The target is a DUF306 domain-containing protein from Nonlabens: MKTFVSIFLVGFLLISLNSCDETRQVLNTGSRVELNGSYNVTQLNGTTVNNNQTINFNGLGKTVSGNAGCNTYNASFTIETYQLTIGDVALTRKSCPDMKAENDFLAALDKVTSYQKTDGTLNLLDANNNIVIKAAAAN

The starting design is a 91-residue minibinder: DSEFKRLVKEVSEKIKIVEALIDEQEELDDNKEIRKVAKKILKLLKEYFKEAKKNKDKEMLKMIIDNLEELIEALRALIAKMAARLAAQQQ

Folding the sequences together gives this model.
Amino acid sequence: MKTFVSIFLVGFLLISLNSCDETRQVLNTGSRVELNGSYNVTQLNGTTVNNNQTINFNGLGKTVSGNAGCNTYNASFTIETYQLTIGDVALTRKSCPDMKAENDFLAALDKVTSYQKTDGTLNLLDANNNIVIKAAAAN
Amino acid sequence: DSEFKRLVKEVSEKIKIVEALIDEQEELDDNKEIRKVAKKILKLLKEYFKEAKKNKDKEMLKMIIDNLEELIEALRALIAKMAARLAAQQQ
Repeated sequence: MKTFVSIFLVGFLLISLNSCDETRQVLNTGSRVELNGSYNVTQLNGTTVNNNQTINFNGLGKTVSGNAGCNTYNASFTIETYQLTIGDVALTRKSCPDMKAENDFLAALDKVTSYQKTDGTLNLLDANNNIVIKAAAAN
Repeated sequence: DSEFKRLVKEVSEKIKIVEALIDEQEELDDNKEIRKVAKKILKLLKEYFKEAKKNKDKEMLKMIIDNLEELIEALRALIAKMAARLAAQQQ
């Protein structure tokens, strides 16, 4: 009796470990919700910046938005197994005397394929795992 | 006003559904890590729910509902797959 119960429980546990696709769906939702927040950009490509550039992840609504320097921007995003995909960026159409900061930010944002978040710091990484954007939680 | 109250009730009901699905997954002893993640997601959604109620933020309530529905769908699919595997094992 006890031996049959133990063998059955071991078999049940082994079957449970093979549910990768459904597990991934829950983990993707968790990552998206955890990413939710507002961030102030502090570095672009390793260089410290102070351009009032912001990143606001709406993890519930699956959108990202903020101030790119001159214009405001918005896009959709998705997360799959910690891979962050940012969709087509929509911008307002203002002209400012110096567009370099905005162009640098948008170029960095275009390279983003993943993220890391630790203790109020958000790192956005490119396909080579280089940090292209570093941002601090704005609270 | 009546839409706000309806949305609050819907969030409360879907939270209870998620809680029941987590308990059902726990009975299967299927994946302790996924249960931890699901509980973390639910905790965060409850925190957002509290803020949305305080601010009477209907758009936030709708987004919380969408996220609860997504979690419900994922948990139901996981439970159904494990139930099917268990039935197949008993053949």

The site runs along a helical stretch of the target, from about Ile15 to Glu34, and continues over Asn36 to the strand and loop residues from Asn58 to Lys62. The binder faces it with its second and third helices. Every change below is in the binder, and the contact partners are the target's unless I say otherwise. The structures are models, and the effects on binding are computed from them rather than measured.

The first trial is Tyr48→Gln, in helix 2, where the tyrosine hydrogen-bonds to Asn36 and rests against it and Leu60. The predicted verdict on binding is unfavorable, and the variant cannot be placed reliably. Glutamine can still hydrogen-bond, so what it lacks is probably the ring's reach and flat nonpolar face.

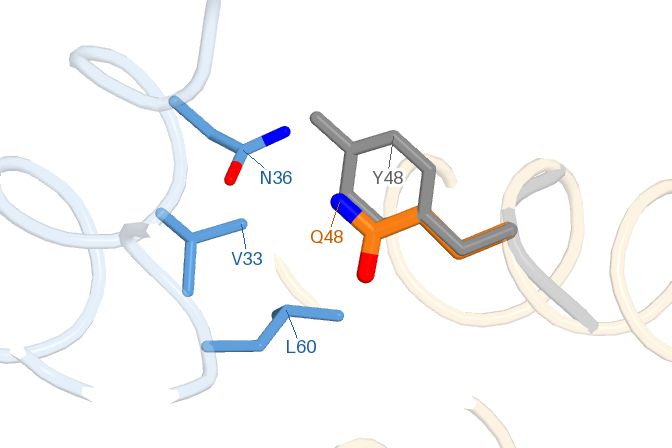
Tyr48→Gln laid onto the earlier pose near Val33, Asn36 and Leu60, with the old side chain gray, the new one orange and target residues blue. These views use one predicted model apiece and draw its polar contacts as dashes; the discussion ignores those that don't recur across predictions.

Next comes Asp30→Leu/Gln89→Ala, at a loop position and the end of helix 3, neither in steady contact with the target. This variant is computed to be about neutral. The new side chains find no partners either, and although binder Leu71 settles against Val26 and binder Ala77 against Glu22, the parent sequence stays.

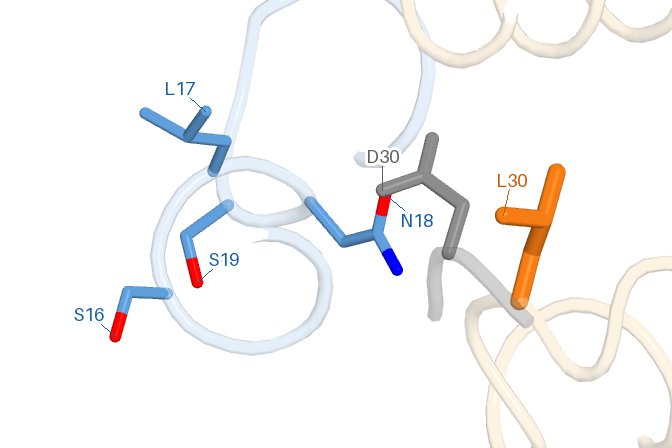
Asp30→Leu, with target Ser16, Leu17, Asn18 and Ser19.

Leu71→Met/Gln90→Arg changes two helix 3 residues, a leucine that grazes Val26 and a glutamine with no lasting contact. Against the parent sequence, it is predicted to make a poorer binder. No dependable pose emerges, and I cannot separate the two changes.

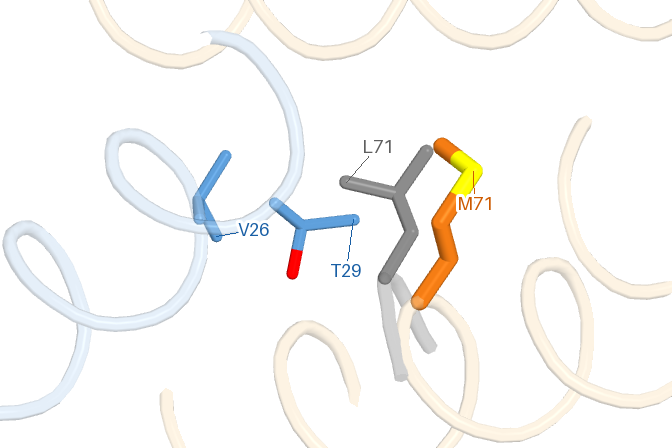
Leu71→Met, with target Val26 and Thr29.

In Val37→Leu/Met60→Trp, the helix 2 valine lies against Val26 and Leu27, while the helix 3 methionine only brushes the target's Leu60. The pair strengthens predicted binding and enters the parent sequence. Leu37 keeps the valine's partners, and Trp60 spreads over Asn36, Asn58 and Leu60; the pose shifts, and binder Ile41 leaves Thr29. The broad indole plausibly covers surface that methionine left open, but the credit belongs to the pair.

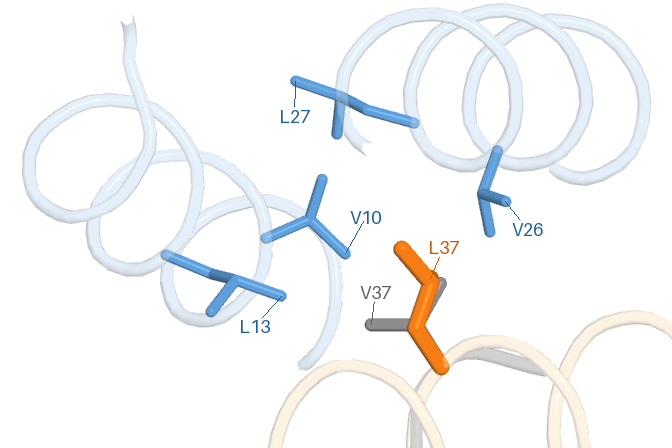
Val37→Leu, with the old binder laid onto the new pose beside target Val10, Leu13, Val26 and Leu27.

The next trial is Glu70→Tyr/Leu78→Phe, both in helix 3. The glutamate hydrogen-bonds to Thr29 and forms salt bridges with Arg32 and Lys62, and the leucine leans on Glu22. Here the predicted verdict is strongly unfavorable, with no trustworthy pose. Removing an acid from between basic residues is the obvious suspect, though the phenylalanine's bulk could also contribute.

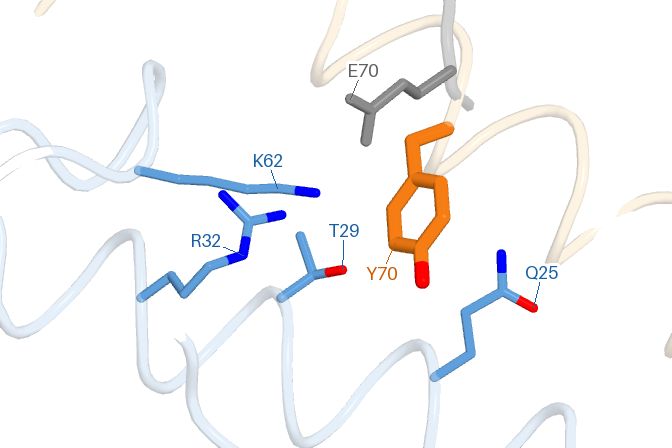
Glu70→Tyr, with target Gln25, Thr29, Arg32 and Lys62.

Leu78→Met takes that same leucine beside Glu22 on its own. The variant comes out as stabilizing for the modelled complex and is carried forward. Methionine has the same partner, so the contacts do not explain the gain; perhaps an unbranched, flexible chain fits better along the glutamate's methylenes.

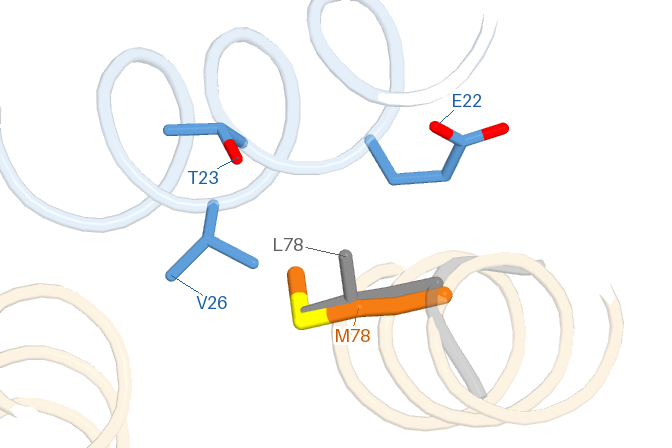
Leu78→Met, with the old binder laid onto the new pose beside target Glu22, Thr23 and Val26.

Asn67→Asp alters a helix 3 residue that hydrogen-bonds to Arg32 and to the backbone of Leu60, and also nestles against that leucine. Compared with the parent sequence, the expected result is a much poorer binder. The model gives no reliable placement. An acid near arginine might look attractive, but aspartate cannot donate a hydrogen bond as the amide can, and its charge is probably costly to bury beside Leu60.

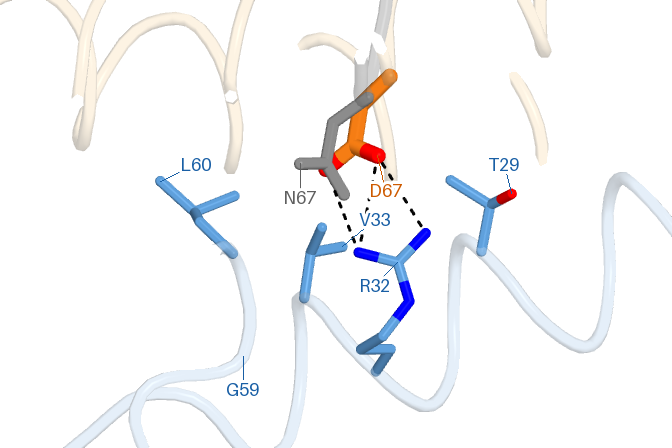
Asn67→Asp, with target Thr29, Arg32, Val33, Gly59 and Leu60.

Ile34→Leu moves a branch point in helix 2, where the isoleucine sits against Thr23 and Val26. It strengthens computed binding and joins the parent sequence. Leucine keeps those partners and reaches Glu22, while binder Asn31 gains a hydrogen bond to Thr23 and binder Leu37 slips off Val26. Branching farther from the backbone seems to fit this patch better, and leucine is also the better helix former.

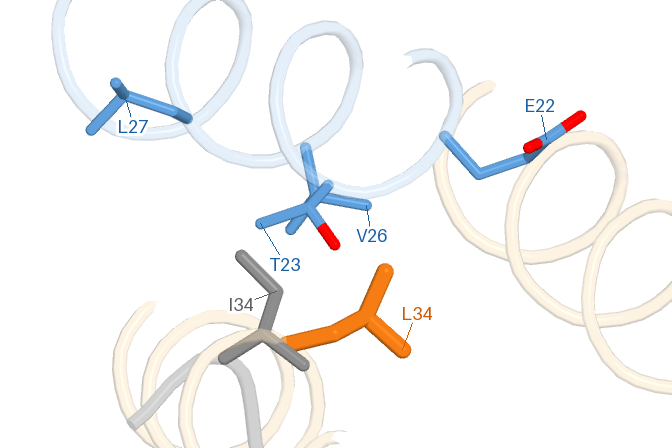
Ile34→Leu, with target Glu22, Thr23, Val26 and Leu27.

Arg85→Glu reverses a charge late in helix 3, where the arginine just skims Ile15. For binding, the prediction is unfavorable. The glutamate has no steady partner, and binder Leu34 loses Glu22. Those are small differences, so I suspect a longer-range effect, such as repulsion from the target's Glu22.

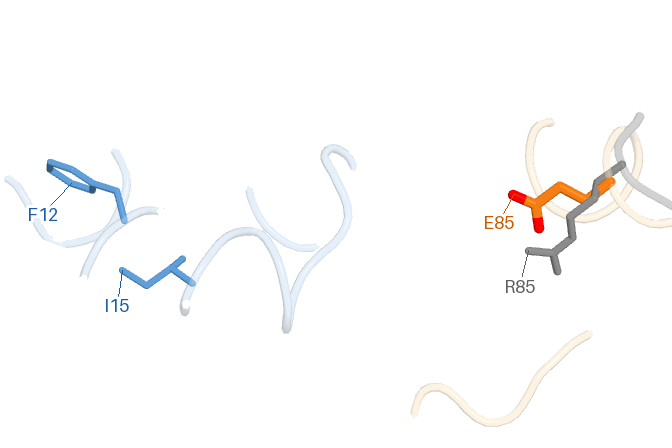
Arg85→Glu, with target Phe12 and Ile15.

Met63→Glu replaces a helix 3 side chain lying over Leu60 and Gly61. This variant is predicted to destabilize binding. Glutamate keeps both contacts and adds a hydrogen bond to Asn58, and binder Leu37 regains Val26, but binder Trp60 loses Asn36 and binder Leu34 loses Glu22. The new bond probably does not repay the cost of putting a carboxylate on a nonpolar patch.

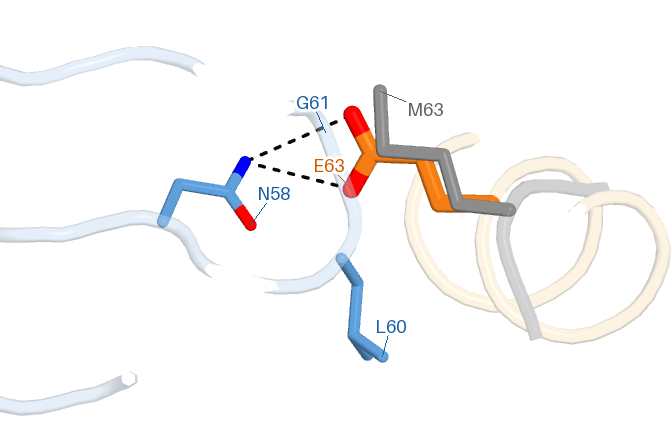
Met63→Glu, with target Asn58, Leu60 and Gly61.

Gln89→Ala now appears alone, trimming a residue with no stable target contact. Relative to the parent sequence, predicted binding is essentially unchanged. Alanine is equally unengaged, in keeping with the earlier paired trial, and the glutamine stays.

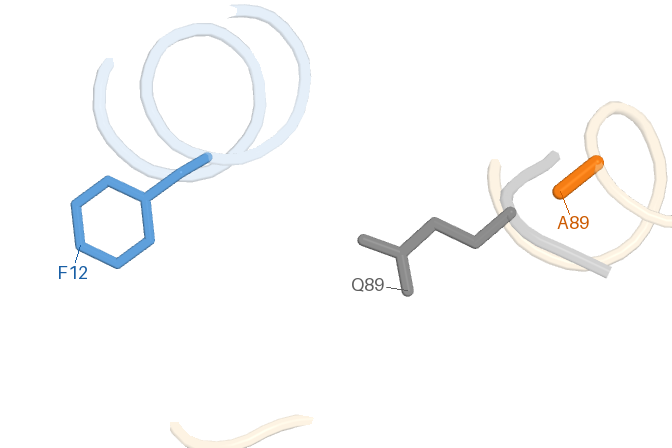
Gln89→Ala, with target Phe12.

Lys53→Val changes a helix 2 residue that has no regular partner on the target. It leaves modelled binding about where it was and is not kept. Valine makes no contact either. Binder Leu34 loses Glu22 here too, which suggests that this particular contact matters little by itself.

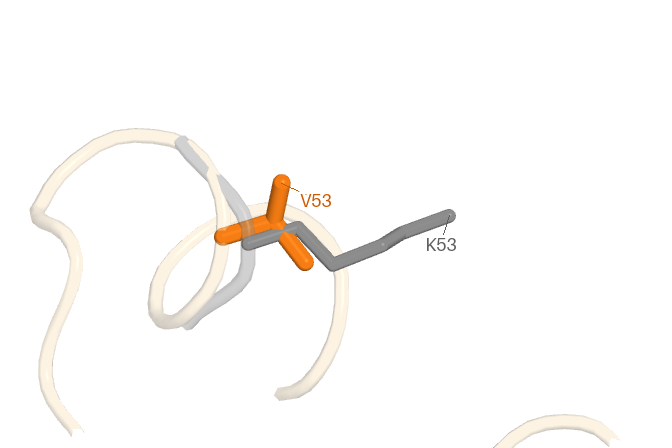
Lys53→Val, with no target residue close enough to draw.

Met82→Gln concerns a helix 3 methionine that does not engage the target steadily. The computed verdict is neutral. Glutamine also stays out of the interface, so the added polarity seems immaterial, and the parent sequence stands.

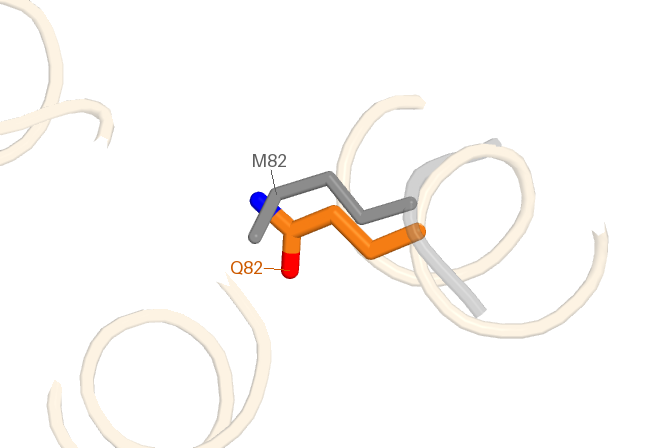
Met82→Gln, with no target residue close enough to draw.

Leu34→Arg returns to the leucine covering Glu22, Thr23 and Val26. The variant is strongly destabilizing in the prediction. Arginine retains only Thr23 and forms no salt bridge with Glu22, and binder Asn31 loses its hydrogen bond. Binder Leu37 recovers Val26 and binder Tyr48 bonds to the backbone of Val33, evidently without compensating. Taken with isoleucine and leucine, this suggests the position needs a compact hydrophobic side chain.

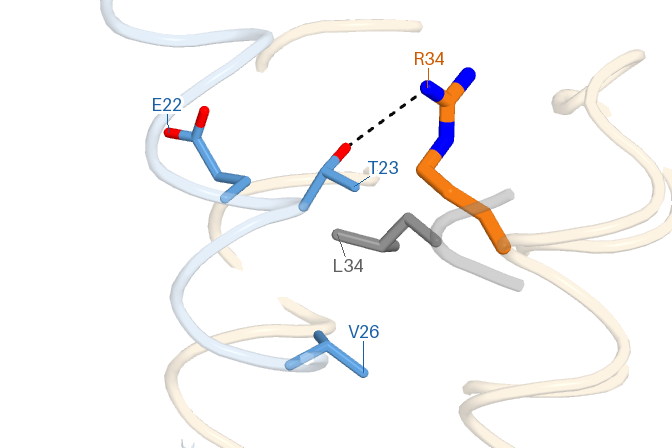
Leu34→Arg, with target Glu22, Thr23 and Val26.

Arg85→Asp revisits the arginine at the edge of Ile15. Set against the parent sequence, it is predicted to give a far poorer binder. Aspartate holds no contact; binder Leu37 regains Val26, but binder Asn31 loses Thr23, and binder Leu34 and Ala77 both lose Glu22. Both acids therefore hurt, consistent with a charge effect, and aspartate's low helix propensity may explain the larger penalty.

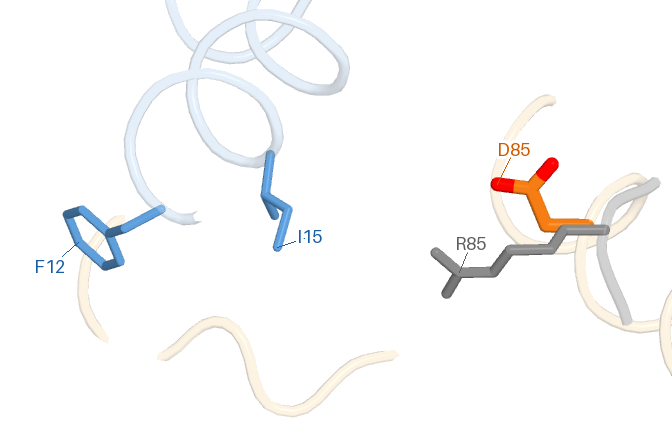
Arg85→Asp, with target Phe12 and Ile15.

Asn67→Ser shortens the residue that bonds to Arg32 and the Leu60 backbone. It greatly weakens predicted binding. Serine only grazes Thr29, Arg32, Val33 and Leu60, even as binder Leu37 picks up Val26 and binder Tyr48 bonds to the Val33 backbone. Aspartate has the length and serine the neutrality, but apparently the site needs both, as the amide provides.

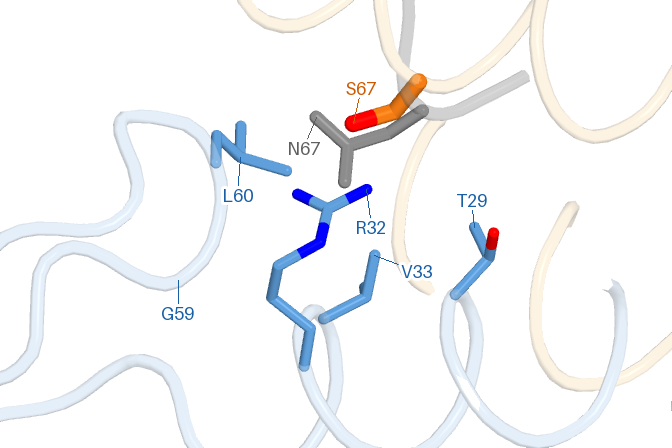
Asn67→Ser, with target Thr29, Arg32, Val33, Gly59 and Leu60.

Leu44→Val shrinks a helix 2 side chain that meets Val33 and the target's Glu34. The modelled verdict is unfavorable. Valine still touches Val33 but no longer Glu34, so it is probably too short to fill the space.

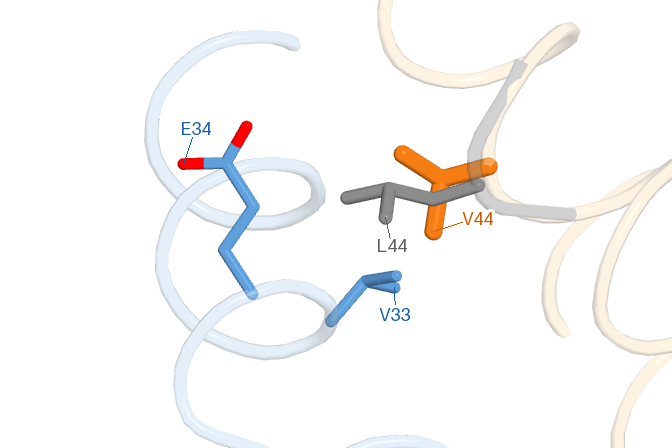
Leu44→Val, with target Val33 and Glu34.

Met63→Glu/Gln90→Ala combines a change at the methionine over Leu60 and Gly61 with one at an unengaged glutamine. The variant is computed to be destabilizing for binding. Glu63 again keeps those partners and bonds to Asn58, while Ala90 has no steady contact. Binder Met78 gains Ser19, but binder Trp60 loses Asn36 and Asn58. Since Met63→Glu hurts alone, it is the likely cause.

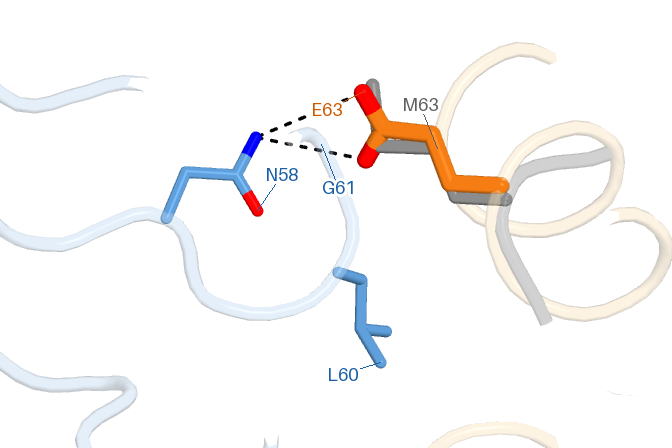
Met63→Glu, with target Asn58, Leu60 and Gly61.

The best design thus carries Ile34→Leu/Val37→Leu/Met60→Trp/Leu78→Met. It is predicted to bind far better than the start, with a confidently modelled interface: DSEFKRLVKEVSEKIKIVEALIDEQEELDDNKELRKLAKKILKLLKEYFKEAKKNKDKEWLKMIIDNLEELIEALRAMIAKMAARLAAQQQ

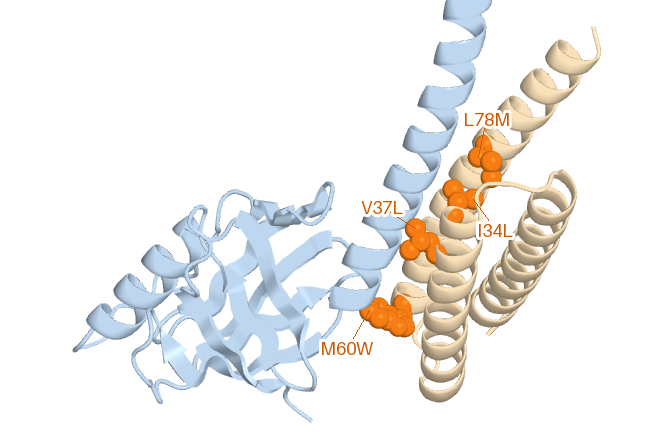
The final complex, with the target pale blue, the binder pale orange and side chains that differ from the start as orange spheres.

For this target, the predictions favor nonpolar side chains along its helix: leucine at binder 34 over Thr23 and Val26, leucine at 44 against Val33 and Glu34, and methionine at 78 beside Glu22. Around the target's Leu60 they favor Tyr48, Met63 and Trp60, the last supported only together with Leu37. The polar center calls for an amide, Asn67, linking Arg32 to the Leu60 backbone, and probably an acid at 70 between Arg32 and Lys62. Binder Lys40 and Lys81 pair with Glu34 and Glu22, though neither is tested. The changes to avoid are arginine at 34, acids at 63, 67 or 85, and smaller side chains at 44, 48 or 67. The changes tried at 30, 53, 82 and 89, outside the interface, make little predicted difference.